Mutations in an antibody Fv against a DUF1488 domain-containing protein

Target, a DUF1488 domain-containing protein from Burkholderiales: MKPAAFYDLSSGTIRFWVLVDEQFVGASVRRESLHYRYSPHNTNDDPLQTFQAHTEELEGIVRRRIASGSREPVMLRDHDLMAG

Starting Fv, with heavy (HC) and light (LC) chains each numbered sequentially: VH: DVQLQESGPGLVKPSQSLSLTCTVTGYSITSLAAWNWIRQFPGNELEWMGYITFDGFIEYNPSLKSRISITRDTSKNQFFLQLNPVTTEDTATYYCARSGRRGTRERYWGQGTLVTVSA VL: DIKMTQSPSLMSASPGEKVTMTCSASSSVDEVYWYQQKPRSSPKPWIYLTDNLYSGVPARFSGSGSGTSYSLTISSMEAEDAATYYCQQNTYYPRTFGAGTKLEIK

The two are predicted to dock like this:
Amino acid sequence: MKPAAFYDLSSGTIRFWVLVDEQFVGASVRRESLHYRYSPHNTNDDPLQTFQAHTEELEGIVRRRIASGSREPVMLRDHDLMAG
Amino acid sequence: DVQLQESGPGLVKPSQSLSLTCTVTGYSITSLAAWNWIRQFPGNELEWMGYITFDGFIEYNPSLKSRISITRDTSKNQFFLQLNPVTTEDTATYYCARSGRRGTRERYWGQGTLVTVSA
Amino acid sequence: DIKMTQSPSLMSASPGEKVTMTCSASSSVDEVYWYQQKPRSSPKPWIYLTDNLYSGVPARFSGSGSGTSYSLTISSMEAEDAATYYCQQNTYYPRTFGAGTKLEIK
Repeated sequence: MKPAAFYDLSSGTIRFWVLVDEQFVGASVRRESLHYRYSPHNTNDDPLQTFQAHTEELEGIVRRRIASGSREPVMLRDHDLMAG
Repeated sequence: DVQLQESGPGLVKPSQSLSLTCTVTGYSITSLAAWNWIRQFPGNELEWMGYITFDGFIEYNPSLKSRISITRDTSKNQFFLQLNPVTTEDTATYYCARSGRRGTRERYWGQGTLVTVSA
Repeated sequence: DIKMTQSPSLMSASPGEKVTMTCSASSSVDEVYWYQQKPRSSPKPWIYLTDNLYSGVPARFSGSGSGTSYSLTISSMEAEDAATYYCQQNTYYPRTFGAGTKLEIK
């Protein structure tokens, strides 16, 4: 059963889980990173809504970090969100 | 066991294109992993050149971005390096290497192939 | 680019001697990776995520550090440990290697 993603107010991150090789791997992304990547001009954006709008892309980024030998849980960096 | 093998011409003239193949056996290149090209210069300095991931995502070292292309052929379980144009400064031993998930055995580098760029 | 500076560039140790070599990053990184290379061989993954030994690496090896300062230690030098050791970071793009520490047996 996949845990629901949520905004962790104390750390300022969205915490979420990605299915990798039949196991859920924990991940996080800072709200500022989501804002600057997806909604840089929106002064009232909601980080959880922004995350939910881009879940597939963010999960793919987590899988690539895992494929490259990342520490787990995976803490997404600003560079990870800059495709290409 | 997983094995990686570099192949290609060992001598390339300046201004031409360097092309290398990495043939992978024992593991599908579409399974969770990253497939890297790394080179080692005659002074032993190592440089990460770029990779192609299991799902086809590519990243290049910015120092090479105007000259490098990394591609793959999943039906042959191979991935490729192209560097164009080359100069004598590109003389190096070229390795292909697999990166994998934390805690897996990541001892999968090829044996390396020397490419000399000279007139 | 993050510059990885290894020190010393060359060192010698007698059998049984404790060996420590260092790797400094120009900015804070999350972890480093270490590779061992012997002549005419490809680099071999040795230590991952700062302090985890790959399978088959002797227990006399260890890694430590954080931020900008990392080290590889051999608790008791053996002749087979003579090699060049490279550190690598992949926190920042592009991934970068140090210039290596060559370790010789006395």

All structures and outcomes were computed predictions, with nothing measured in a laboratory.

1. HC Leu32 was mutated to Ile. Versus the starting Fv, the initial reference, this design was predicted to be the weaker binder. Ile kept the packing on target Ala67 and added Val20, but HC Phe54 lost target Arg64 and LC Asn90 lost target Arg77. Branching nearer the backbone may have shifted the fit.

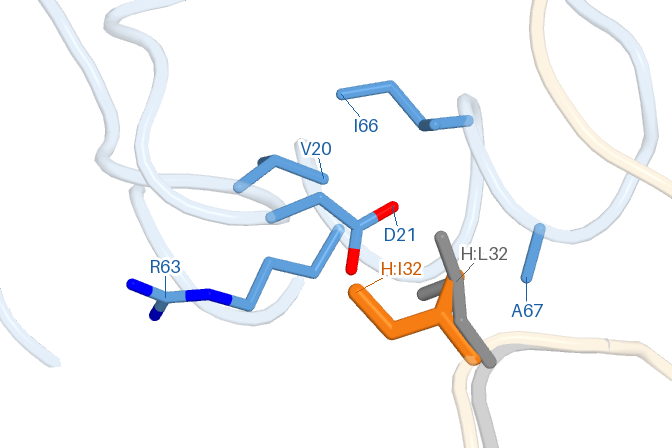
HC Leu32 to Ile (old side chain gray, new orange), with target Val20, Asp21, Arg63, Ile66 and Ala67 in blue. Only one of the repeated predictions is pictured each time, with dashes for its possible hydrogen bonds; only those that persist from model to model count as bonds in the text.

2. LC Thr91 to Asp with LC Tyr93 to Pro kept predicted affinity near the reference level. Asp91 retained the hydrogen bond to target Arg77, plausibly because it used the backbone, and Pro93 replaced Tyr against target His79. LC Asn90 lost its bond to target Arg77. Neither mutation was kept.

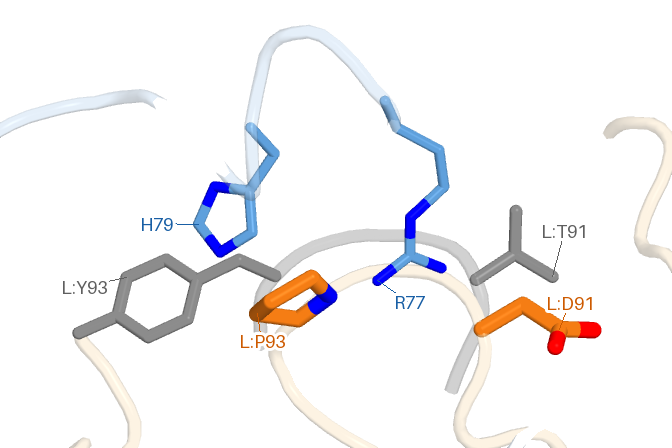
LC Thr91 to Asp and Tyr93 to Pro, with target Arg77 and His79.

3. Under HC Phe54 to Leu, the modelled interaction was disfavoured. The ring had rested on Arg63, Arg64 and Ala67 of a target helix, which Leu only grazed, suggesting that this surface suited a broad aromatic face. Although HC Ala34 and Tyr51 gained hydrogen bonds, HC Gly100 lost its own.

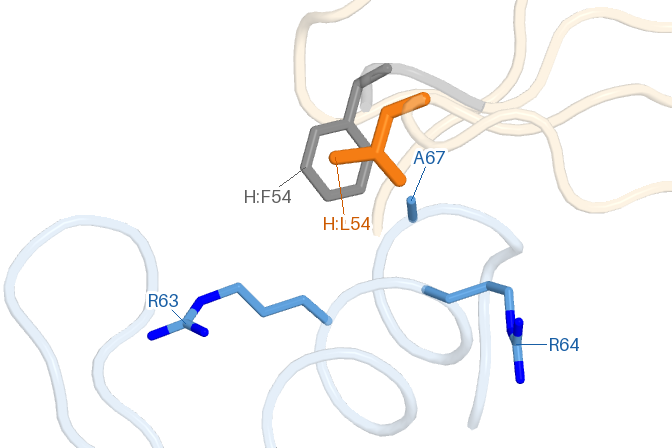
HC Phe54 to Leu, with target Arg63, Arg64 and Ala67.

4. Once LC Leu49 was mutated to Glu, the predicted interaction was undermined. Leu had packed against target Arg71, whereas Glu found no stable partner despite its complementary charge. LC contacts with target Ser68, Arg77 and His79 were also lost. Nonpolar packing along the arginine apparently served better here.

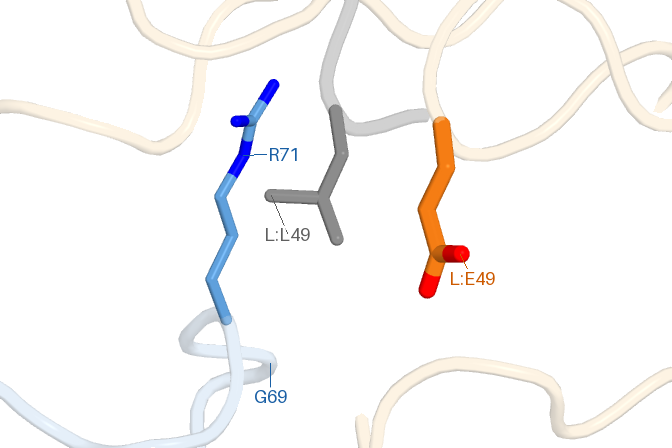
LC Leu49 to Glu, with target Gly69 and Arg71.

5. The HC Arg101 to Ser design was predicted to bind more weakly than the reference. Arg had lain against target Ile66 and formed a salt bridge with Glu72. Ser hydrogen-bonded to the target backbone at Ile66 and Ser70, which seemingly could not make up for the lost charge pair.

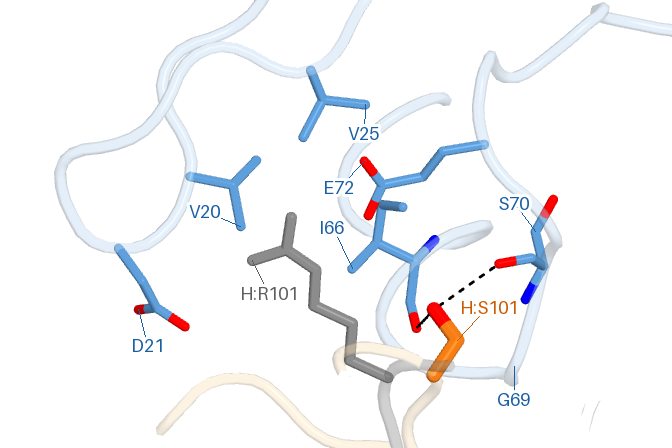
HC Arg101 to Ser, with target residues including Ile66, Gly69, Ser70 and Glu72.

6. With the reference as baseline, HC Ser99 to Tyr plus LC Asp30 to Gly lowered predicted affinity. HC position 99 stopped packing on target Ser68, and neighbouring HC Gly100 lost its backbone hydrogen bonds to target Ala67 and Gly69. LC position 30 remained marginal to target Arg71. Crowding by Tyr was plausible, but the mutations were not separated.

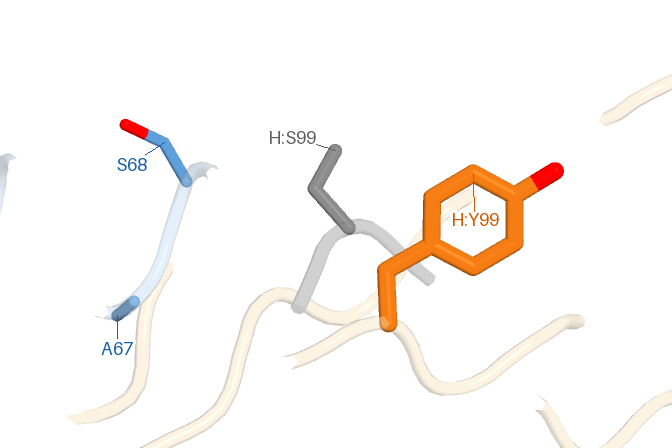
HC Ser99 to Tyr, with target Ala67 and Ser68.

7. Under HC Ser99 to Ile, the computed interaction was disfavoured. Packing on target Ser68 and the HC Gly100 backbone bonds again disappeared, and Ile only brushed target Ala67. A bulky residue here probably held the CDR-H3 backbone away from the end of the target helix.

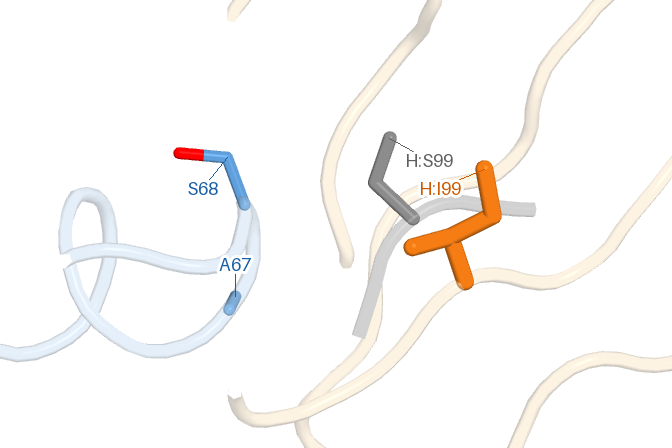
HC Ser99 to Ile, with target Ala67 and Ser68.

8. Once HC Gly100 was mutated to Leu, the predicted interaction was severely undermined. The backbone bonds to target Ala67 and Gly69 persisted, so the contacts did not explain the drop. Glycine may have allowed a loop conformation that Leu strained.

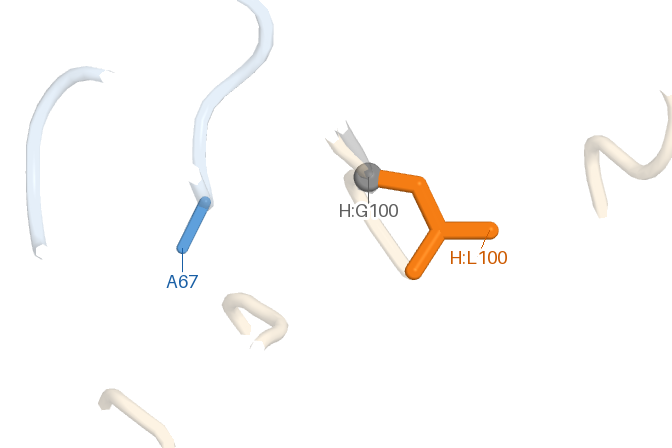
HC Gly100 to Leu, with target Ala67.

9. The LC Asp30 to Glu design was predicted to bind about as well as the reference. Asp had skimmed target Arg71, and the longer Glu also approached Arg65 and Arg77 without forming a salt bridge. LC Leu49 gained a backbone hydrogen bond to target Arg71. The mutation was not kept.

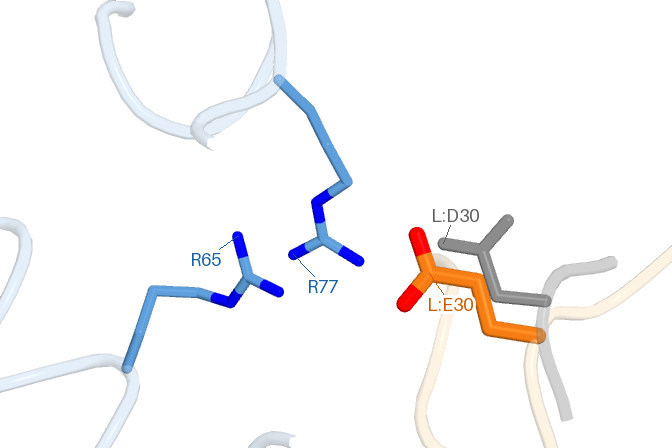
LC Asp30 to Glu, with target Arg65 and Arg77.

10. HC Tyr51 to Arg raised predicted affinity, and this design became the reference. Both side chains made only slight contact with target Ser68, so the benefit was probably indirect. HC Thr53 and Asp55 gained packing on target Arg64, while LC Asn90 traded its bond to target Arg77 for one to the Ser68 backbone.

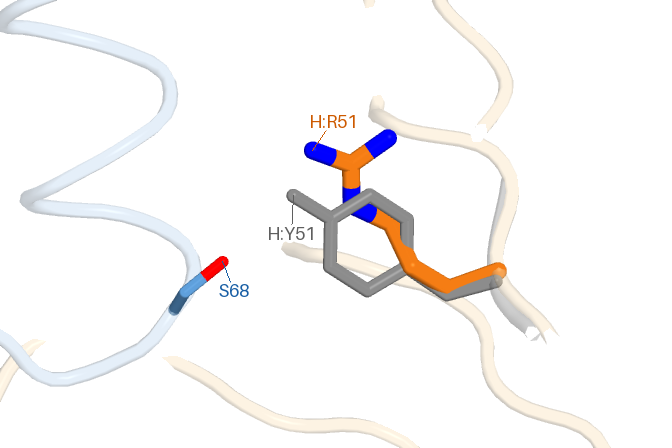
HC Tyr51 to Arg, with target Ser68.

11. Under HC Asp55 to Asn with HC Ser99 to Val, the modelled interaction was strongly disfavoured, and the Fv could not be placed reliably. Asp55 had formed a salt bridge with target Arg64, while Ser99 had lightly touched target Ala67 and Ser68. Lost charge, added bulk or both could have been responsible.

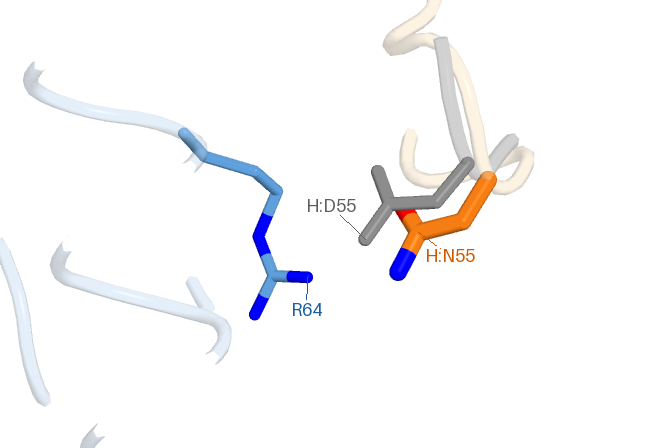
HC Asp55 to Asn, laid onto the reference pose, with target Arg64.

12. Once HC Arg102 was mutated to Tyr, the predicted interaction stayed much as in the reference. Arg had loosely skirted the target loop from Gly69 to Glu72, whereas Tyr settled on Gly69. New hydrogen bonds elsewhere, to target Ala67 and His79, brought no clear benefit, and the reference was unchanged.

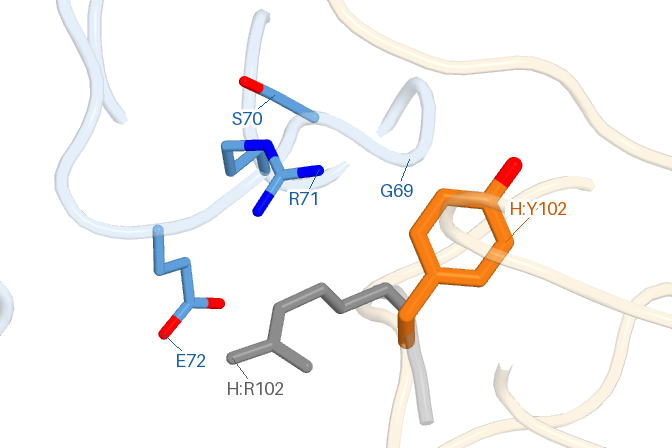
HC Arg102 to Tyr, with target Gly69, Ser70, Arg71 and Glu72.

13. Versus the reference, the HC Ser99 to Ala design was predicted to be the stronger binder, and it was carried forward. Ala, like Ser, scarcely met target Ala67 and Ser68, and the only added contact was HC Leu32 against target Ile66. A small nonpolar residue may have fitted best where larger ones had not.

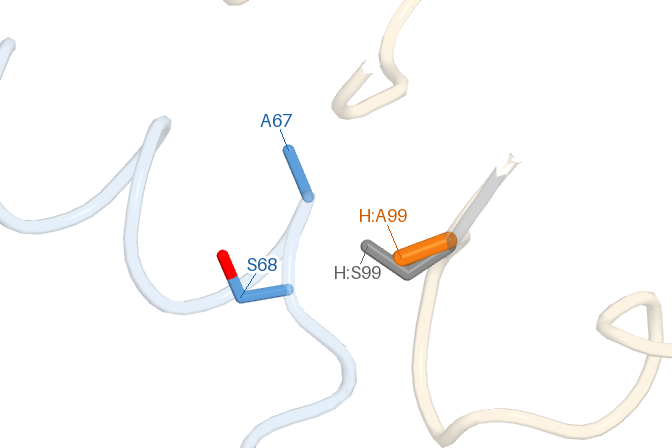
HC Ser99 to Ala, with target Ala67 and Ser68.

14. HC Leu32 to Arg sharply lowered predicted affinity and left the binding mode uncertain. Leu had nestled among target Arg63, Ile66 and Ala67. A long, positively charged side chain probably suited neither this largely nonpolar patch nor the like charge of Arg63.

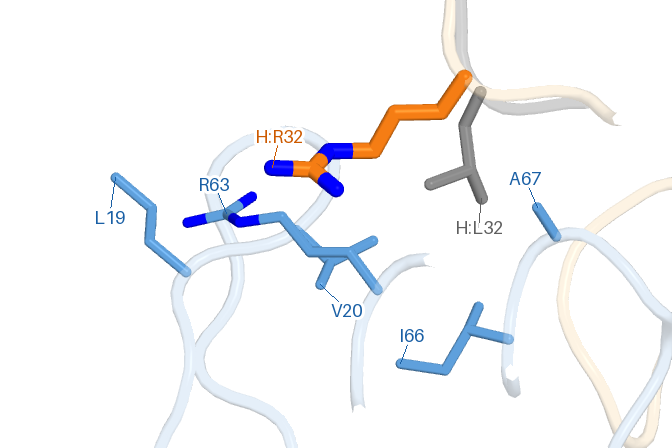
HC Leu32 to Arg, laid onto the reference pose, with target Leu19, Val20, Arg63, Ile66 and Ala67.

15. Under HC Arg102 to Tyr with LC Tyr33 to Leu, the modelled interaction was favoured, giving a new reference. HC Tyr102 replaced loose contact with packing on target Gly69 and Ser70, while LC position 33 gave up its slight contact with target Ser68 and Gly69. HC Ala99, HC Arg101 and LC Asn90 added contacts with target Ser68, Ile66 and Gly69 respectively, although LC Glu31 and Leu49 lost polar bonds to target Arg71. Tyr102 had made little difference in design 12, so the gain may have depended on LC Leu33, the intervening HC Ala99, or the combination.

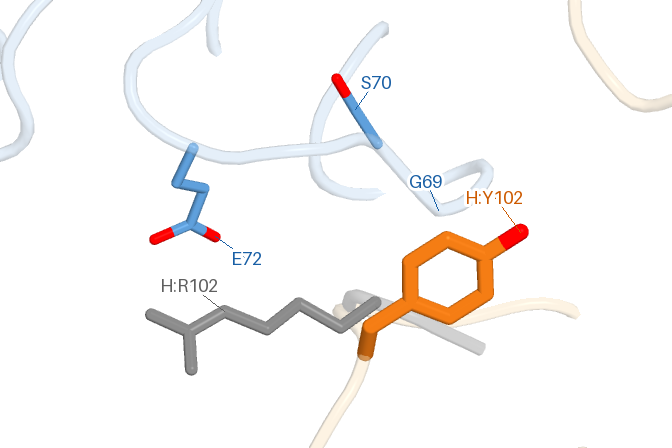
HC Arg102 to Tyr, with target Gly69, Ser70 and Glu72.

16. Once HC Asp55 was mutated to Val, the predicted interaction was severely undermined, and no dependable complex emerged. Asp had both packed against and paired its charge with target Arg64. Val could not form that salt bridge, which, consistent with design 11, suggested that it was an anchor.

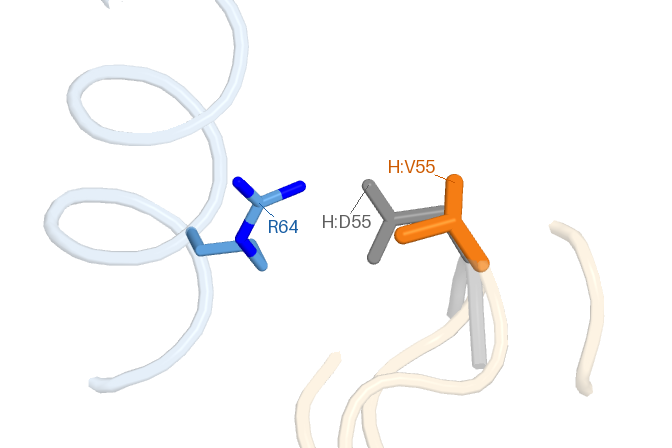
HC Asp55 to Val, laid onto the reference pose, with target Arg64.

17. The design combining HC Ala33 to Leu and HC Phe54 to Val was predicted to bind far more weakly than the reference, with no well-defined placement. Ala33 had only grazed target Ala67, while Phe54 had covered target Arg63, Arg64 and Ala67. Loss of the ring echoed design 3, but crowding by Leu33 could not be excluded.

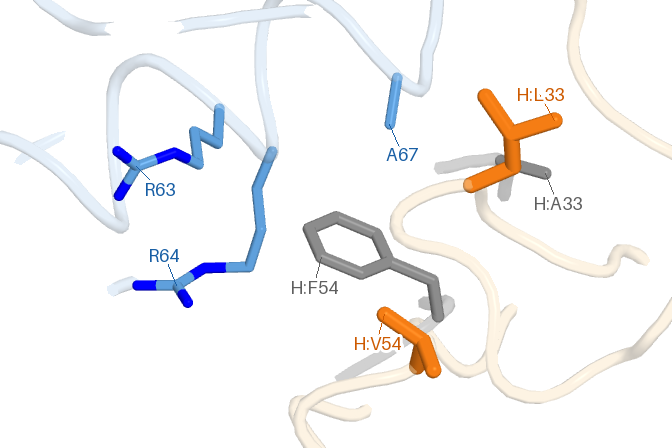
HC Phe54 to Val and Ala33 to Leu, laid onto the reference pose, with target Arg63, Arg64 and Ala67.

Design 15 was the best overall, with a confidently modelled interface and far better predicted binding than the starting Fv. It carried HC Tyr51 to Arg, HC Ser99 to Ala, HC Arg102 to Tyr and LC Tyr33 to Leu.

Final sequence: VH: DVQLQESGPGLVKPSQSLSLTCTVTGYSITSLAAWNWIRQFPGNELEWMGRITFDGFIEYNPSLKSRISITRDTSKNQFFLQLNPVTTEDTATYYCARAGRYGTRERYWGQGTLVTVSA VL: DIKMTQSPSLMSASPGEKVTMTCSASSSVDEVLWYQQKPRSSPKPWIYLTDNLYSGVPARFSGSGSGTSYSLTISSMEAEDAATYYCQQNTYYPRTFGAGTKLEIK

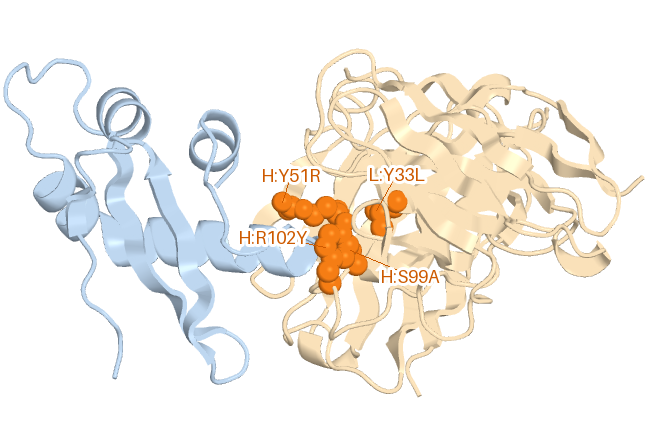
The final complex, with the target pale blue, the Fv pale orange and the mutated side chains as orange spheres.

The predictions favoured a binder that gripped the target helix and loop from Arg63 to Glu72. Along the helix, they preferred Leu at HC 32 against target Ile66 and Ala67, an aromatic ring at HC 54, and an acid at HC 55 paired with target Arg64, flanked by HC Thr53 and Phe57. Arg at HC 51 appeared to help indirectly. In CDR-H3 they favoured small Ala at HC 99, Gly at HC 100, and Arg at HC 101, which in the final model formed salt bridges with target Asp21 and Glu72. Tyr at HC 102 was favoured in combination with LC Leu33, and nonpolar LC Leu49 suited target Arg71, while LC 30, 91 and 93 tolerated some change. The predictions argued against bulk at HC 99 or 100, Ile or Arg at HC 32, smaller aliphatic residues at HC 54, removing the charge at HC 55 or 101, and an acid at LC 49.